Client: A phenylalanine on one of the target's strands stands out in this site, with a binder helix lying across it. The target is a DUF4440 domain-containing protein from Teredinibacter turnerae, and the binder is a 92-residue minibinder.

Target sequence: MQEVIELEKRLLEPAIRRSRPLHESLLHPEFVEIGYSGTEYTREDVIVSLVSCSGIEDKFFTRDFSLGPVTESLCLLTYKSASVQELGEMHRFAIRSSIWKFEGGRWQLRFHQATPVVEGFSTIT

Starting binder: GEFDDDDDDDDDEEVDEDLLENYKNFFKEKMEKLAKTIGKEAVKQFAKTHWKQIKAVYKILSEEPEVTEEQIEQVLKKLFEQHADDYAIISQ

The predicted pose of the binder on its target:
Amino acid sequence: MQEVIELEKRLLEPAIRRSRPLHESLLHPEFVEIGYSGTEYTREDVIVSLVSCSGIEDKFFTRDFSLGPVTESLCLLTYKSASVQELGEMHRFAIRSSIWKFEGGRWQLRFHQATPVVEGFSTIT
Amino acid sequence: GEFDDDDDDDDDEEVDEDLLENYKNFFKEKMEKLAKTIGKEAVKQFAKTHWKQIKAVYKILSEEPEVTEEQIEQVLKKLFEQHADDYAIISQ
């Protein structure tokens, strides 16, 4: 079960995020993601979006992983994240939640959600 | 446009209303305490985001045959506590 933390971190790596075969391996067939706007994305939506990305990808900083077993084959993972820009500046702070499911001899990501954390709810003007 | 920014699916209407009602009561009490820290407008924004998360997590967990209602309730309360504390710190 502890390995889901490393699997989650792998999905955040720029090289992995562009790899369709690795996402097809790690994403559950019924995988759903909810963006911070409340829009739901299917497994295919996420894979197509990641493969289509051509820009420079920021690295992710992550901390405070909390793993909560629900059953022997099902767990909730929560953590904090930020995007790290070229000069080390952090932005796009989020609280993230994932549900991992063990099925067919492996862990697969069943659900992911990011809650954006706006610095004091300020707007950029 | 032909694609809505938000989905009008009816899936969330099929969840267990009694469990969600118990969670709403817990949620309301905790949200009143949070509003004293970060203000009423920030609390409303947090509440909308958190509620969408809770409905999705509830639906997924309730589809699992080995998951009990007690386990779902524990997960939902843990999610609130972790998000509320972090949201309050960063939003100040």

Consultant: That is the target's Phe111, and the binder covers it and the neighbouring strands with helices 2 and 3. Every structure and outcome here is a computed prediction, untested by experiment.

Client: My substitutions are all in the binder, and the partners I name are the target's. In helix 2, Gln45 meets Phe121 and Val57 meets Ile99 and Phe111; loop residue Val67 touches Val70. Is Gln45Arg/Val57Tyr/Val67Tyr predicted to bind less well than the start?

Consultant: Yes, weaker binding is predicted. Arg45 pairs with Glu119, Tyr57 adds Leu76 and Ser97, and Tyr67 moves to Thr71 and Leu74. The binder's Gln71 loses its hydrogen bond to Val70, so the bulkier rings may disturb the fit.

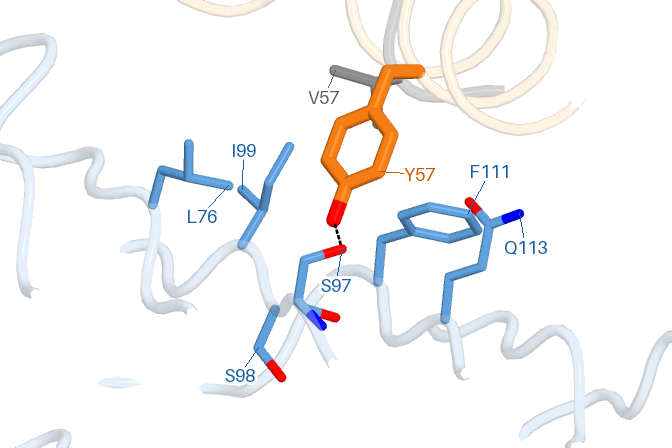
Val57Tyr near Leu76, Ser97, Ile99 and Phe111, with the old side chain gray, the new one orange and target residues blue. Here and below, any dashes link polar atoms that lie close in one sampled model; the text goes by what most predictions agree on, which may be fewer bonds.

Client: Again from the start, would Gln45Leu/Gln71Val/Ile90Val help or hurt? Gln45 touches Phe121; in helix 3, Gln71 bonds to Val70's backbone and Ile90 rests on Val117.

Consultant: Neither, in the prediction. The binder shifts and those contacts mostly vanish, suggesting that they contribute little or that the new pose compensates.

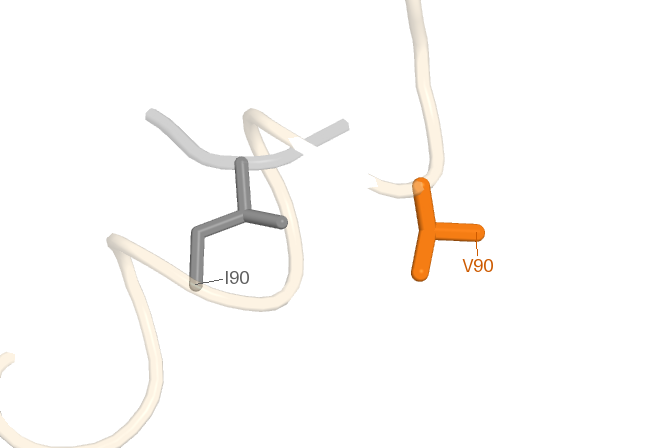
Ile90Val, with the old binder laid onto the new pose and no target residue near enough to draw.

Client: Does Asp5Ser/Gln82His/Ile90Thr gain or lose predicted affinity? Asp5 has no steady partner, Gln82 grazes Ser66 and Thr78, and Ile90 sits on Val117.

Consultant: Predicted affinity is conserved. His82 bonds to the backbone of Tyr79 and Arg96, but Thr90 only brushes Val118, and the shifted binder loses its Asp86 salt bridge to Lys80. These may cancel.

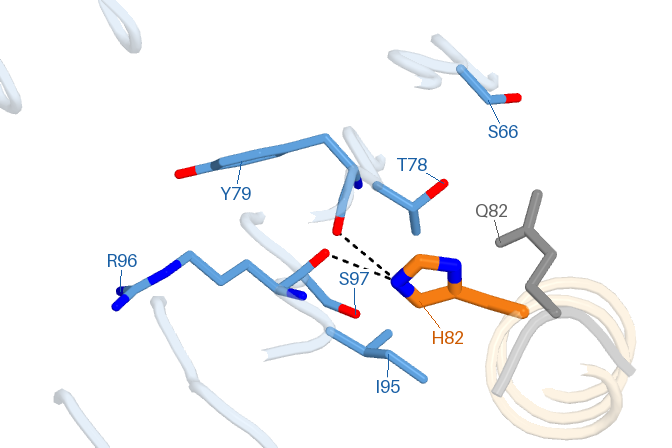
Gln82His beside Thr78, Tyr79, Ile95 and Arg96.

Client: How does Asp6Gly/Glu64Ser/Leu79Asn affect computed affinity? Asp6 is free of the target, loop residue Glu64 pairs with Lys101, and Leu79 in helix 3 lies against Leu76.

Consultant: No discernible effect is predicted. Ser64 gives up the salt bridge, while Asn79 hydrogen-bonds to Ser66, Leu76 and Thr78 in a shifted pose, perhaps an even trade.

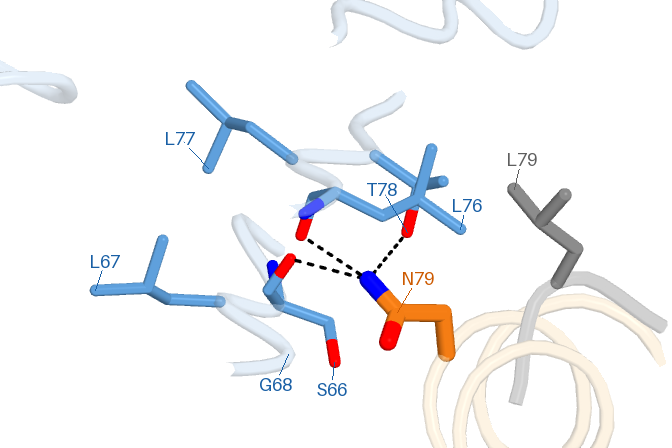
Leu79Asn near Ser66, Leu76 and Thr78, with the old binder laid onto the new pose.

Client: How would you characterise Thr49His/Ile90Met? Thr49 in helix 2 touches Thr115, and Ile90 touches Val117.

Consultant: Predicted binding improves, making this the best design so far and the basis for what follows. His49 covers Thr115 and Pro116, while Met90 reaches Lys80, Phe93, Ile95, Val117 and Phe121. A long, flexible nonpolar chain plausibly suits that largely hydrophobic patch, though either substitution could be responsible.

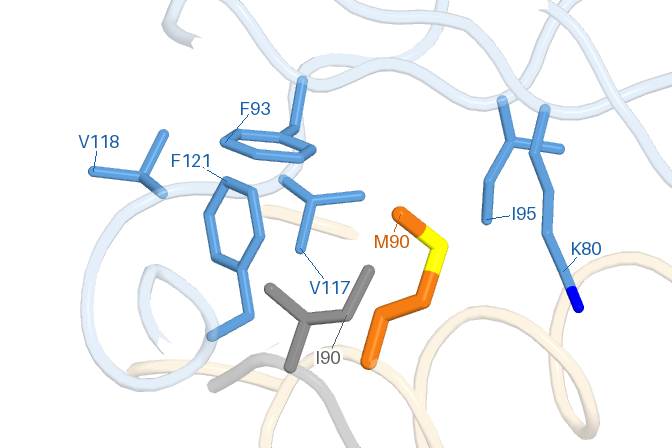
Ile90Met among Lys80, Phe93, Ile95, Val117 and Phe121.

Client: Glu63, ending helix 2, pairs with Arg110 but lies near the like-charged Glu30. Gln82 now bonds to Ser66 and Thr78. Is Glu63Pro/Gln82Tyr expected to bind less well?

Consultant: Yes, weaker binding is expected. Pro63 loses the salt bridge, and Tyr82 settles against Thr78 and Ile95. The binder moves, pulling its His49 off Thr115 and Pro116. Proline may also strain the helix end.

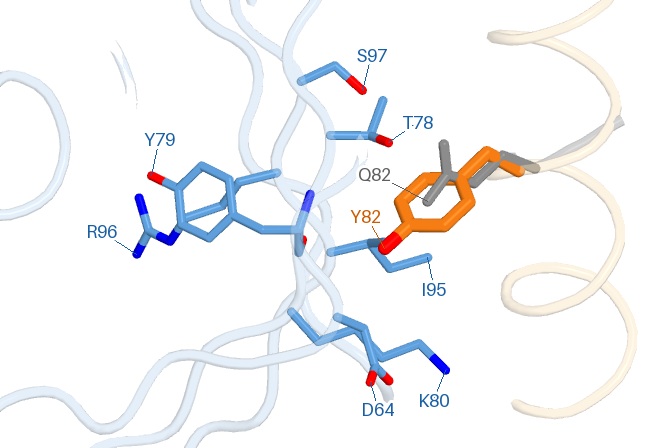
Gln82Tyr near Thr78, Tyr79 and Ile95, with the old binder laid onto the new pose.

Client: Would Phe46Trp/Asp86Met help or hurt? Phe46 in helix 2 skims Thr115, while Asp86 in helix 3 touches Ile95 and pairs with Lys80.

Consultant: It is predicted to hurt. Trp46 contacts Thr115 and Met86 adds Thr78, but the charge pair goes and the binder's Met90 leaves Phe93. Methionine at 86 may interfere with that neighbouring packing.

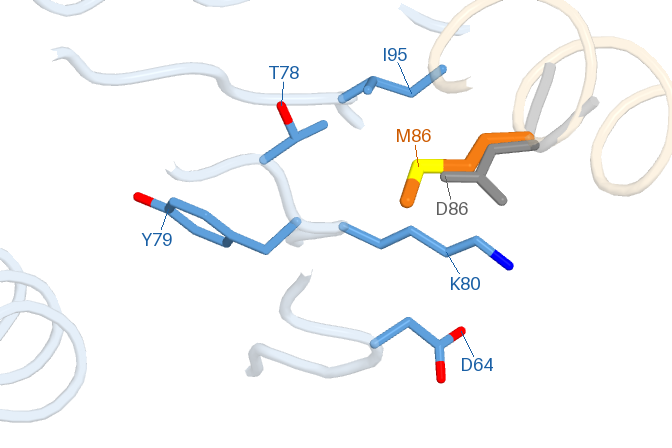
Asp86Met beside Thr78, Lys80 and Ile95.

Client: Does Glu66Val/Met90Lys/Ser91Ala gain or lose modelled affinity? Loop residue Glu66 has no steady partner, Met90 covers the patch around Phe93, and Ser91 brushes Val117 and Gly120.

Consultant: It loses predicted affinity. Val66 finds Thr71, Ala91 makes no lasting contact, and Lys90 abandons the patch for Glu119. A charged tip probably suits that nonpolar surface poorly.

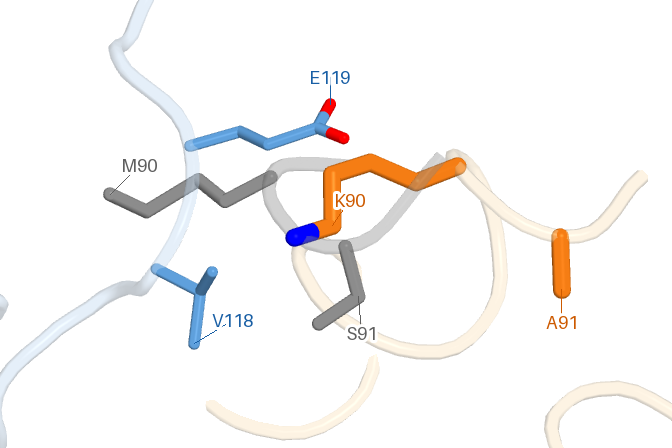
Met90Lys/Ser91Ala near Val118 and Glu119, with the old binder laid onto the new pose.

Client: What is the effect of Glu66Asp/Ser91Lys, at those same two lightly engaged positions?

Consultant: None discernible on computed affinity. Asp66 just grazes Thr71 and Lys91 has no steady partner. Their tolerance hints that Met90Lys caused the previous loss, although the replacements differ.

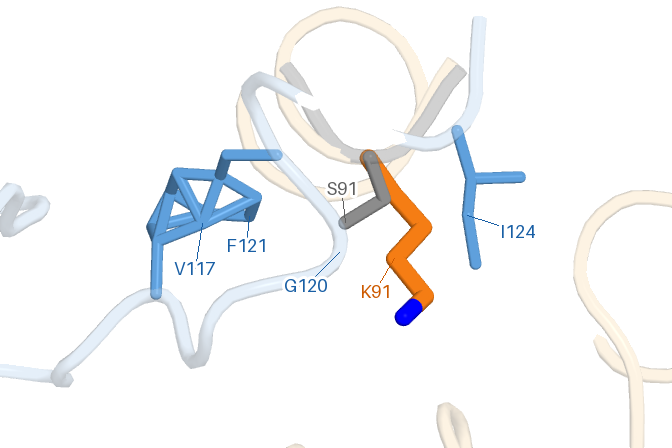
Ser91Lys near Val117, Gly120 and Phe121.

Client: How does Phe46Val/Gln53Arg/Val75Ile fare? Phe46 skims Thr115, Gln53 in helix 2 bonds to Ser97 and Gln113, and Val75 in helix 3 touches Val70.

Consultant: Modelled binding is impaired. Val46 loses contact, Ile75 keeps Val70, and Arg53 bonds to Gly35, Gln113, Ala114 and Thr115. Accommodating arginine may drive the accompanying shift, which separates the binder's His49 from Thr115 and its Asp86 from Lys80.

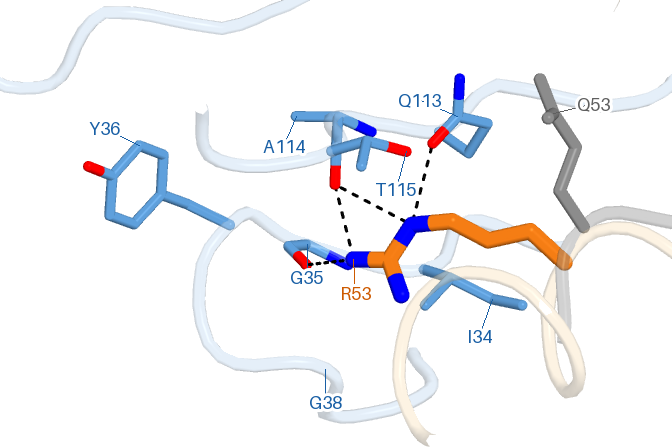
Gln53Arg among Ile34, Gly35, Gln113, Ala114 and Thr115.

Client: His49 covers Thr115 and Pro116, Leu61 in helix 2 grazes Val70 and Leu74, and Glu66 is unengaged. Is His49Gln/Leu61Lys/Glu66Asp predicted to bind less well than the best design so far?

Consultant: Yes, much weaker binding is predicted. Neither Gln49 nor Lys61 holds the target, and the displaced binder's Val57 leaves Ile99 and Phe111. Asp66, again grazing Thr71, was tolerated before, so the lost ring or the charge beside nonpolar residues seems likelier to blame.

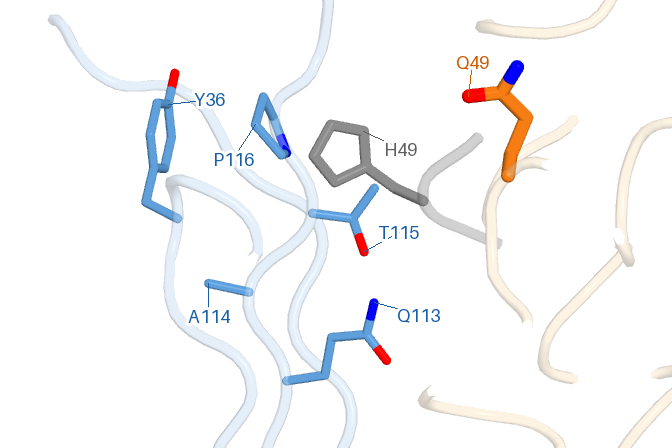
His49Gln near Ala114, Thr115 and Pro116.

Client: Would Leu61Trp/Leu79Thr/Tyr87Val help or hurt? Leu61 grazes Val70 and Leu74, Leu79 meets Leu76, and Tyr87 in helix 3 lies on Ile95 and Val117.

Consultant: It hurts greatly in the prediction. Thr79 and Val87 keep those partners with smaller side chains. Trp61 presses on Val70, Leu74 and Ile99, possibly acting as a wedge, since the binder's Val57 loses Phe111.

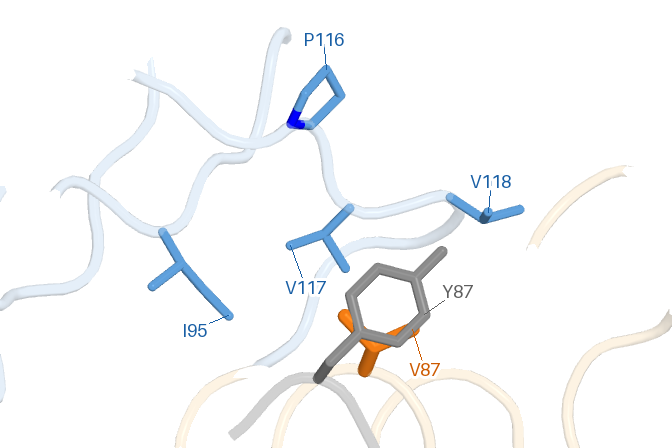
Tyr87Val beside Ile95, Pro116 and Val117.

Client: Does Lys52Phe/Leu61Tyr gain or lose computed affinity? Lys52 in helix 2 bonds to Gly38's backbone, and Leu61 lightly touches Val70 and Leu74.

Consultant: It loses predicted affinity. Phe52 trades that bond for contact with Ile34, Tyr61 reaches Val70, Leu74 and Ile99, and the binder shifts. All three variants replacing Leu61 part Val57 from Phe111, suggesting that leucine helps seat helix 2.

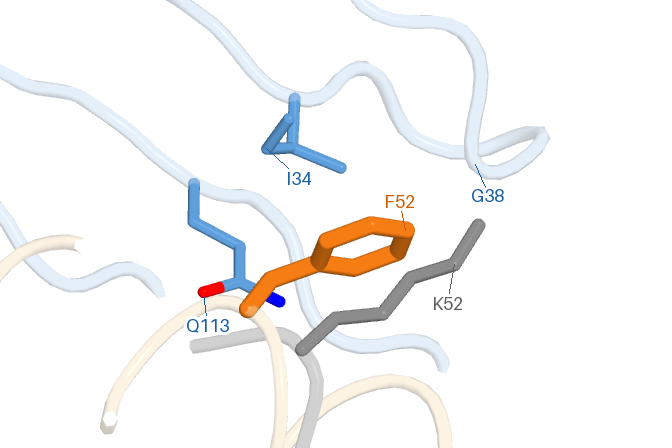
Lys52Phe near Ile34, Gly38 and Gln113.

Client: How does Lys52Ala/Glu63Ala/Glu64Gln affect predicted affinity? The original residues engage Gly38, Arg110 and Lys101, respectively.

Consultant: Computed affinity decreases. Ala52 touches Ile34, Ala63 has no steady partner, and Gln64 keeps a hydrogen bond to Lys101. Losing two salt bridges and a backbone bond together probably accounts for it.

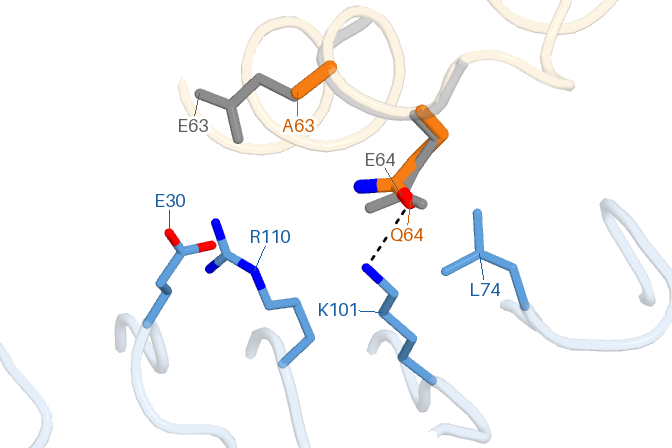
Glu63Ala/Glu64Gln near Glu30, Lys101 and Arg110.

Client: How would you characterise His50Gln/Gln53Val/Lys78Met? His50 in helix 2 and Lys78 in helix 3 lack steady partners, while Gln53 bonds to Ser97 and Gln113.

Consultant: Predicted binding improves, so this becomes the best design so far. Gln50 bonds to Thr115, Val53 packs against Phe111 and Gln113, and Met78 brushes Leu76. The binder's His83 takes over bonding to Ser97. Valine may extend the nonpolar contact around Phe111, but no variant isolates its contribution.

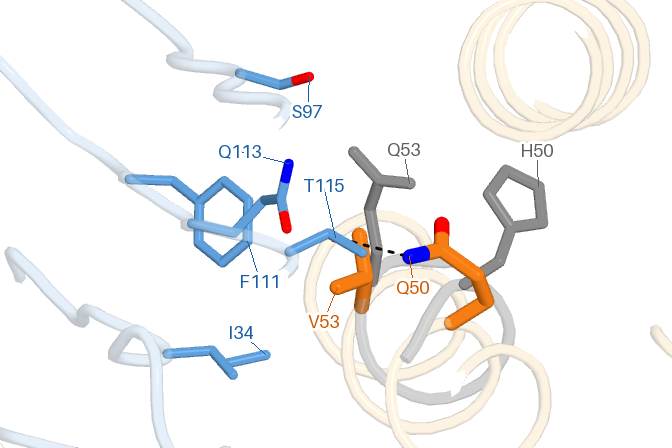
His50Gln/Gln53Val near Ser97, Phe111, Gln113 and Thr115.

Client: Lys28 in helix 1 and Ala84 in helix 3 have no steady partners, and Asp86 meets Lys80 and Ile95. Is Lys28Arg/Ala84Lys/Asp86Glu expected to bind less well?

Consultant: No, comparable binding is expected. Arg28 and Lys84 remain unengaged, while Glu86 moves to Val117 as the pose shifts. New contacts with Val70, Leu76 and Ile95 may offset the losses, including the salt bridge.

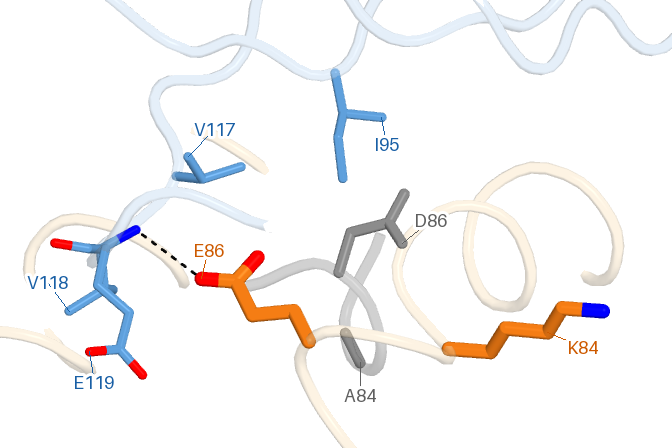
Ala84Lys/Asp86Glu near Ile95, Val117 and Glu119, with the old binder laid onto the new pose.

Client: Which design is best overall?

Consultant: The one carrying Thr49His/His50Gln/Gln53Val/Lys78Met/Ile90Met. It is predicted to bind far better than the start, with a confidently modelled interface.

Final binder: GEFDDDDDDDDDEEVDEDLLENYKNFFKEKMEKLAKTIGKEAVKQFAKHQWKVIKAVYKILSEEPEVTEEQIEQVLKMLFEQHADDYAIMSQ

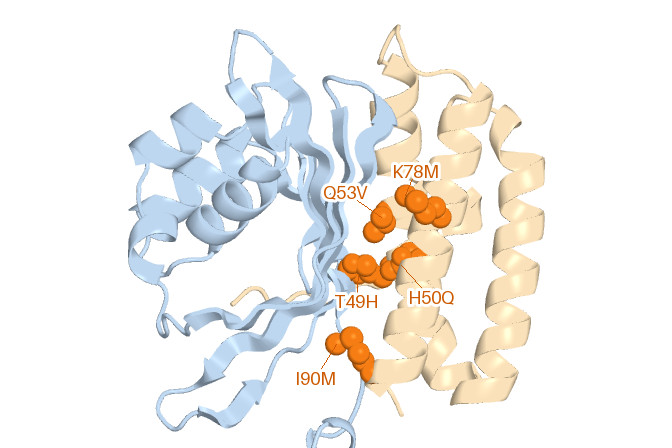
The final complex, with the target pale blue, the binder pale orange and side chains differing from the start as orange spheres.

Client: What does this target want from a binder?

Consultant: The predictions favor compact nonpolar residues at binder positions 53, 56, 57 and 60 over the target's Phe111, with leucine at 61. In helix 3, they favor Met90 and Tyr87 on the patch around Ile95 and Val117, plus Val75 and Leu79 against Val70 and Leu76.

Among polar residues, they favor the binder's His49 and Gln50 at Thr115, His83 at Ser97, Lys52 at Gly38 and Glu63 at Arg110. Salt bridges from binder positions 64 and 86 appear more negotiable, and 66 and 91 tolerate some change.

They argue against aromatic bulk at 57 or 61, lysine at 61 or 90, arginine at 53 and proline at 63, though each appears only alongside other substitutions. Above all, avoid gaining local contacts at the cost of lifting helix 2 off Phe111.